# Mutating a minibinder against a DUF3850 protein

The starting design is an 88-residue minibinder with two helices and no reliably modeled placement on its target, a DUF3850 domain-containing protein.

Target sequence: MTKSTITREPITHDLKIYPDFFSAVCTGVKRAELRKNDRDYLVGDTLHLMETPRGSCHRTGEYINVTITHIADVGEWMPGYVLLSVEIQELRKAAMDSEPPHVHAQQLRESAK

Starting binder: QRRRLVLTMNIGGKYYRYDPERRELVEVDRSTFSRAEIYSAIEREIEEMVEIAAAERPGLSPEEIARKVLRIYAENLRYVDERLRARQ

In silico complex, binder last:
Amino acid sequence: MTKSTITREPITHDLKIYPDFFSAVCTGVKRAELRKNDRDYLVGDTLHLMETPRGSCHRTGEYINVTITHIADVGEWMPGYVLLSVEIQELRKAAMDSEPPHVHAQQLRESAK
Amino acid sequence: QRRRLVLTMNIGGKYYRYDPERRELVEVDRSTFSRAEIYSAIEREIEEMVEIAAAERPGLSPEEIARKVLRIYAENLRYVDERLRARQ
């Protein structure tokens, strides 16, 4: 009668990322994200990284989706943080109904939250 | 295919390169760096990790903190690189 186990479906985390970090992720050079562990990250989740200039409350409109492939618990030295390994997802959109997000290889950002 | 990163760091005005084989920082001349090899975004992320770790361990020298942080970061990247190679 009682249900046994409830597994969590992968979710998407909306995060801001500075332009220079954004560019590095987009090129594949930056494959890790240091984040506060305040969002229940799990392997298989998506990070929706929204490019946001430093000192601005306004996003550029550019974004990239990455999948969490590994979570390093760095709490012994950095309490409350995790180091997330990420892999770029495919960025395809339907060609007829939208224009792909524009990626800028300029300034990078610091994790704010 | 992703390339292996060269992890570098500025600590107290001196420049270091992480030697993954020895798992130690090796002091280097700034002139040995190219901007492409430094990847400023990675450097800033590692500097943030160092600041956080130093706040938790104020009795350790900056060099000791940076060595530990670089080891953590390098081990994470090694895991990712091994996973990518296994998929090729």

All structures and binding effects here are computed, and none has been tested by experiment. Each mutant is made from the template, the best binder so far.

## 1. Positions 53 and 80

Estimate how binding responds to A to L at position 53, in helix 1, with V to I at position 80, in helix 2. Neither has assignable contacts.

Prediction: Likely weaker, so the template stays. The mutant also lacks a clear placement, leaving no contacts to explain the decline.

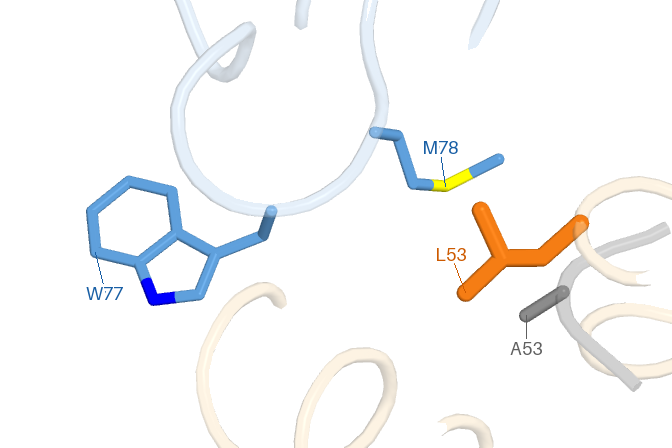
A to L at position 53 near target W77 and M78, with the old binder overlaid on the new pose (old side chain gray, new orange, target blue). Here and below, any dashes link polar atoms that lie close in one sampled model; the text goes by what most predictions agree on, which may be fewer bonds.

## 2. Position 39

Loop residue Y39 has no assignable partner either. Where does Y to N at position 39 stand against the template?

Prediction: Ahead, and it becomes the template. The binder now takes a definite position, with N39 grazing target A24 and V29. A smaller, polar residue may fit this edge more easily than a ring.

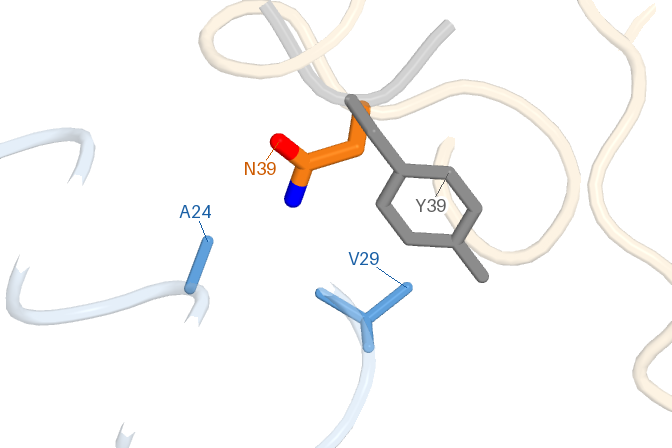
Y to N at position 39, with target A24 and V29.

## 3. Positions 48 and 65

E48 in helix 1 brushes target F21, while I65 in helix 2 rests on target W77. Does E to L at position 48 with I to S at position 65 weaken binding?

Prediction: Yes, greatly. The placement becomes uncertain. Serine may strip nonpolar cover from the tryptophan, though either mutation could be responsible.

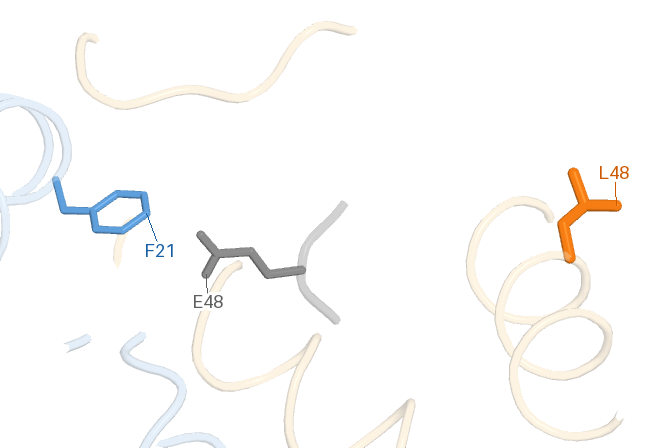
E to L at position 48, overlaid on the earlier pose beside target F21.

## 4. Position 53

A53 lies against target W77. Does A to Y at position 53 improve, impair or maintain binding?

Prediction: Likely impairs. No dependable arrangement emerges, perhaps because tyrosine is too bulky for this spot in the current template.

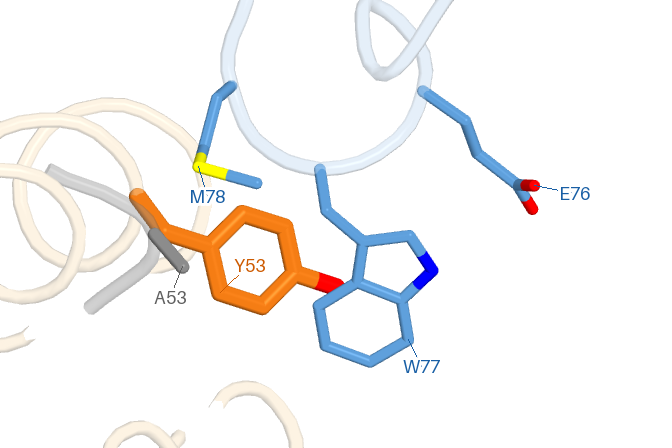
A to Y at position 53, overlaid on the earlier pose beside target E76, W77 and M78.

## 5. Position 76

N76 in helix 2 touches target L83 and hydrogen-bonds to target S85. Where does N to A at position 76 rank?

Prediction: Ahead, and it is carried forward. A76 keeps both partners, with a backbone hydrogen bond to target S85, and binder N39 settles against target V29. A polar side chain seems unnecessary here, and alanine generally favors helices.

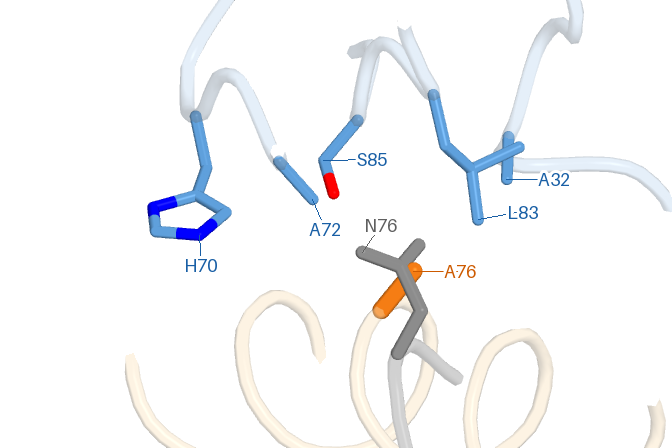
N to A at position 76, with target A32, H70, A72, L83 and S85.

## 6. Positions 52 and 83

I52 in helix 1 nestles against target M78 and Y81. R83 in helix 2 touches target T69 and forms a salt bridge with target E87. Does binding suffer from I to V at position 52 with R to K at position 83?

Prediction: Yes, severely. The binder loses its defined placement. Both side chains shorten and may fall short of their partners, but their effects cannot be separated.

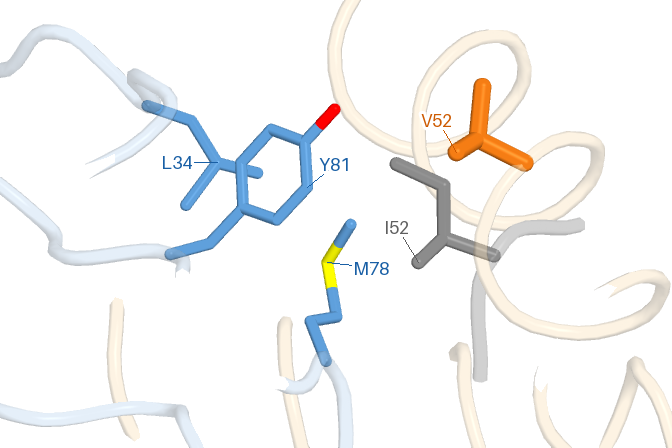
I to V at position 52, with target L34, M78 and Y81.

## 7. Positions 44 and 52

R44 in helix 1 pairs with target D20 and touches target F21, near the like charge of target R54. I52 meets target M78 and Y81. Estimate the effect of R to T at position 44 with I to W at position 52.

Prediction: Likely much weaker binding, with no settled arrangement. A lost salt bridge, crowding by tryptophan, or both could explain it.

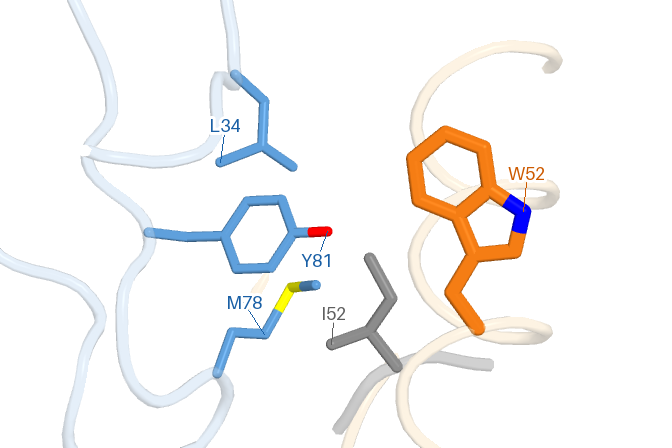
I to W at position 52, with target L34, M78 and Y81.

## 8. Position 53

In this template, A53 only skims target W77 and M78. Where does A to V at position 53 stand?

Prediction: Far behind, and its placement is unresolved. Valine branches near the backbone and favors helices less than alanine, a cost this particular template may absorb poorly.

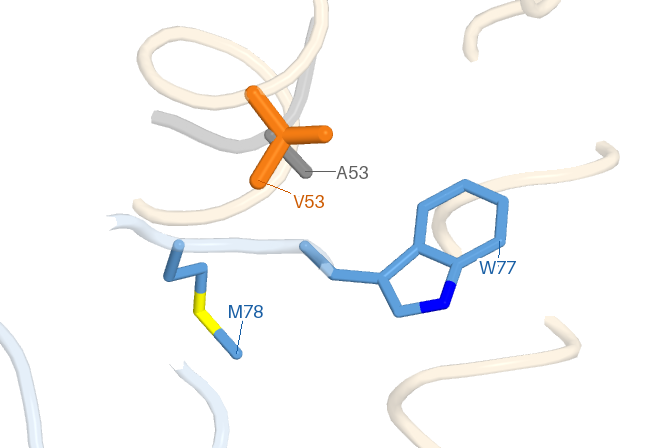
A to V at position 53, overlaid on the earlier pose beside target W77 and M78.

## 9. Position 52

I52 still sits against target M78 and Y81. Does I to L at position 52 weaken binding?

Prediction: Yes, greatly. The mutant cannot be placed reliably. Leucine matches isoleucine in size, so shape probably matters, consistent with the losses in the mutants carrying valine or tryptophan here.

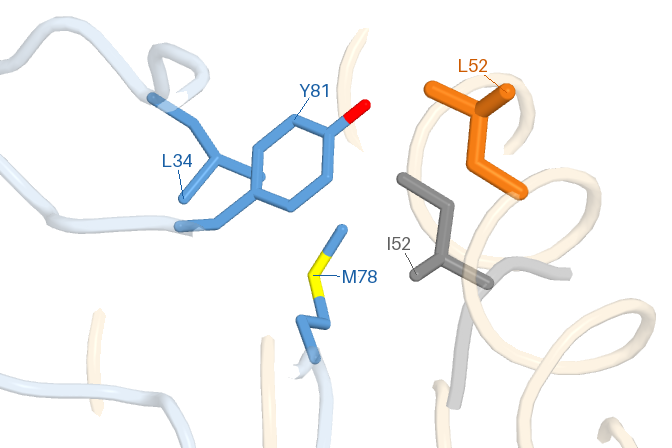
I to L at position 52, with target L34, M78 and Y81.

## 10. Positions 5 and 80

Loop residue L5 grazes target V29, and V80 leans on target R31. Estimate the effect of L to V at position 5 with V to A at position 80.

Prediction: Likely much stronger binding, and both mutations are kept. V5 sits more snugly on target V29, A80 retains target R31, and binder A53 closes against target W77. Smaller side chains may let the binder seat better, though neither mutation is tested alone.

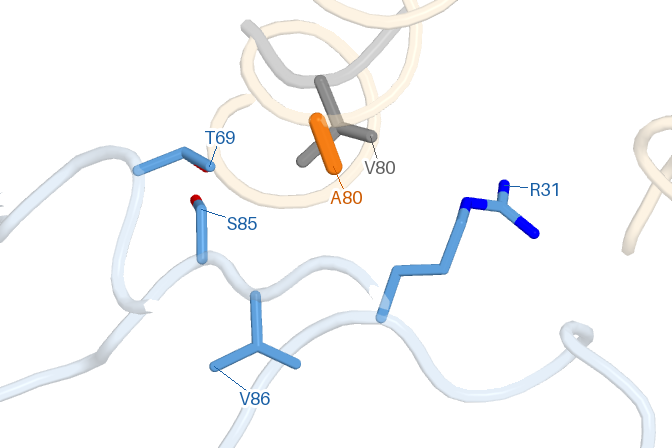
V to A at position 80, with target R31, T69, S85 and V86.

## 11. Positions 49 and 68

M49 in helix 1 contacts target L34 and M78, while K68 in helix 2 lies along target W77. Where does M to F at position 49 with K to V at position 68 rank?

Prediction: Far behind. Both positions keep their partners, F49 adds target Y81, and binder N39, E45 and E48 gain interactions. However, binder I52, A53 and E56 lose their packing against target Y81, W77 and P79, respectively. The rigid ring may displace that end of helix 1, although V68 could contribute.

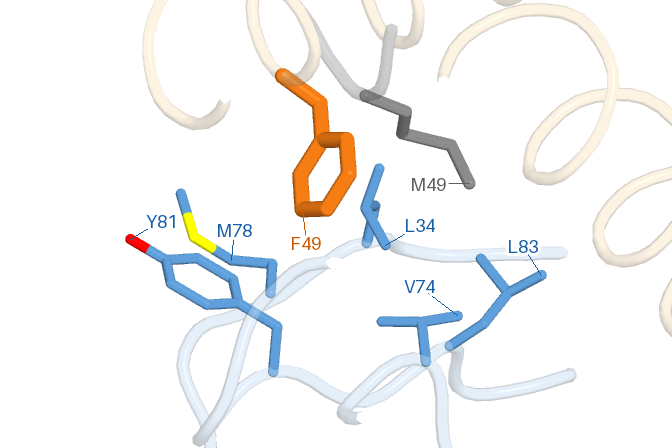
M to F at position 49, with target L34, V74, M78, Y81 and L83.

## 12. Position 53

A53 now rests on target W77, in a template carrying V5 and A80. Does A to V at position 53 weaken binding here?

Prediction: No, it binds about as well, and the template stays. V53 contacts target W77 and M78, and binder E48 reaches target L34, while binder I65 leaves target W77. These changes may cancel. The contrast with mutant 8 suggests that tolerance for valine depends on the rest of the binder.

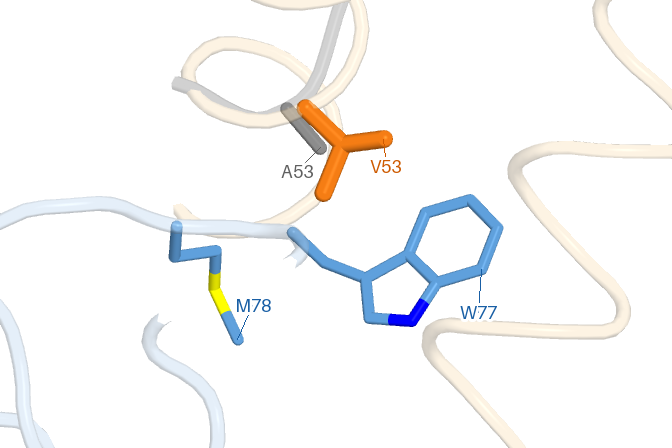
A to V at position 53, with target W77 and M78.

## 13. Positions 5 and 68

V5 touches target V29, and K68 touches target W77. Estimate the effect of V to F at position 5 with K to M at position 68.

Prediction: Likely impairs binding. M68 keeps its partner, but F5 has no lasting contact. Binder I42 and E45 gain packing on target V29 and F21, respectively. Phenylalanine may be too large for valine's niche, though its role is not isolated.

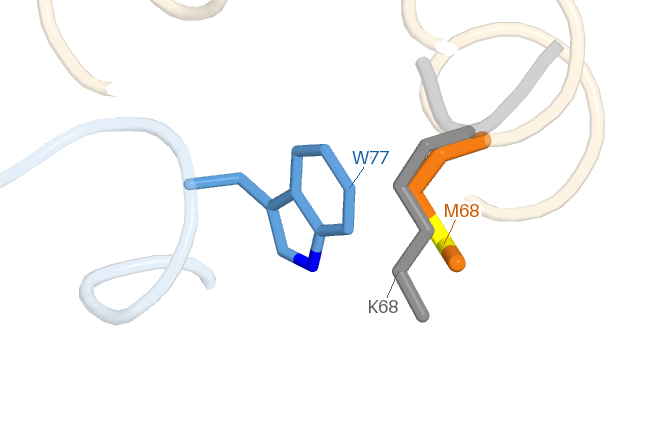
K to M at position 68, with target W77.

## 14. Positions 28 and 83

Loop residue V28 has no consistent target partner. R83 touches target T69 and pairs with the opposite charge of target E87. Where does V to I at position 28 with R to Y at position 83 stand?

Prediction: Ahead, and both enter the template. I28 remains without a steady partner, while Y83 lies against target T69 and E87. The broad ring may more than repay the lost salt bridge, but an indirect effect of I28 is possible.

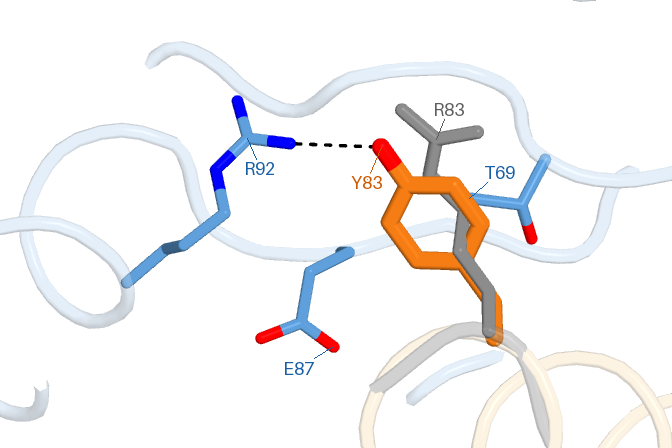
R to Y at position 83 near target T69, E87 and R92, with the old binder overlaid on the new pose.

## 15. Position 42

I42 in helix 1 presses against target K30. Does I to V at position 42 weaken binding?

Prediction: Yes. V42 keeps that partner, and binder M49 and L84 gain target L83 and T69, respectively, so the contacts do not explain the decline.

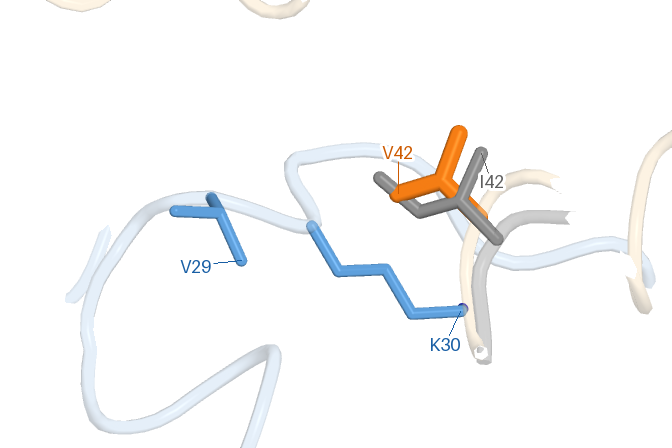
I to V at position 42, with target V29 and K30.

## 16. Position 57

Loop residue R57 rests on target W77, forms a salt bridge with target E76 and hydrogen-bonds to that residue's backbone. Estimate the effect of R to H at position 57.

Prediction: Likely maintains binding, and the template stays. H57 keeps the packing and hydrogen bond, and binder I72 gains target W77. The lost salt bridge seems dispensable or compensated.

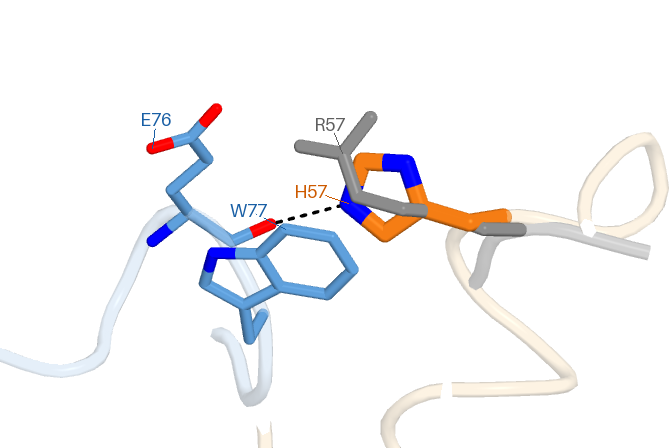
R to H at position 57, with target E76 and W77.

## What this target wants

The best design is mutant 14, predicted to bind far better than the start through a confidently modeled interface. It carries V5, I28, N39, A76, A80 and Y83.

Final binder: QRRRVVLTMNIGGKYYRYDPERRELVEIDRSTFSRAEINSAIEREIEEMVEIAAAERPGLSPEEIARKVLRIYAEALRYADEYLRARQ

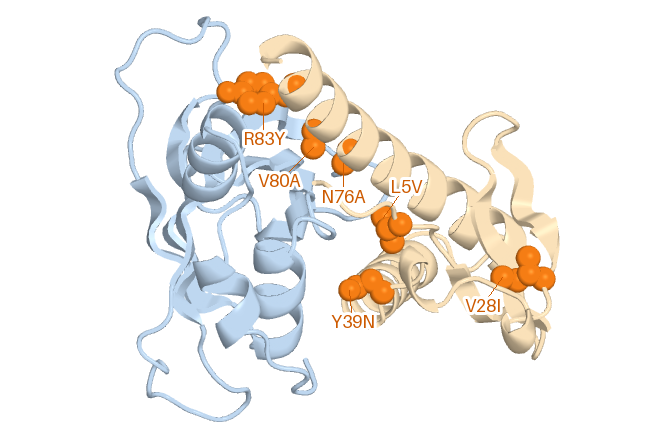
The final complex, with the target pale blue, the binder pale orange and side chains changed from the start as orange spheres.

The predictions favor closely fitted nonpolar packing. Binder M49 and I52 cover target L34, M78 and Y81, while binder A53, R57, L60, I65 and K68 surround target W77. Isoleucine is preferred at 52, alanine is safest at 53, and position 57 accepts arginine or histidine.

Near target V29 and K30, the favored binder residues are V5, N39 and I42. Helix 2 fares best with small residues at 76 and 80 and tyrosine at 83, although the evidence for 5, 80 and 83 comes from paired mutations. Binder R44, E45 and D81 supply opposite charges for target D20, K30 and R31, respectively.

The predictions discourage reshaping I52, shortening I42 or placing a large ring at 53. Paired mutations also caution against phenylalanine at 5 or 49 and small polar residues at 44 or 65. Overall, they favor side chains that fit over those that merely add bulk or contacts.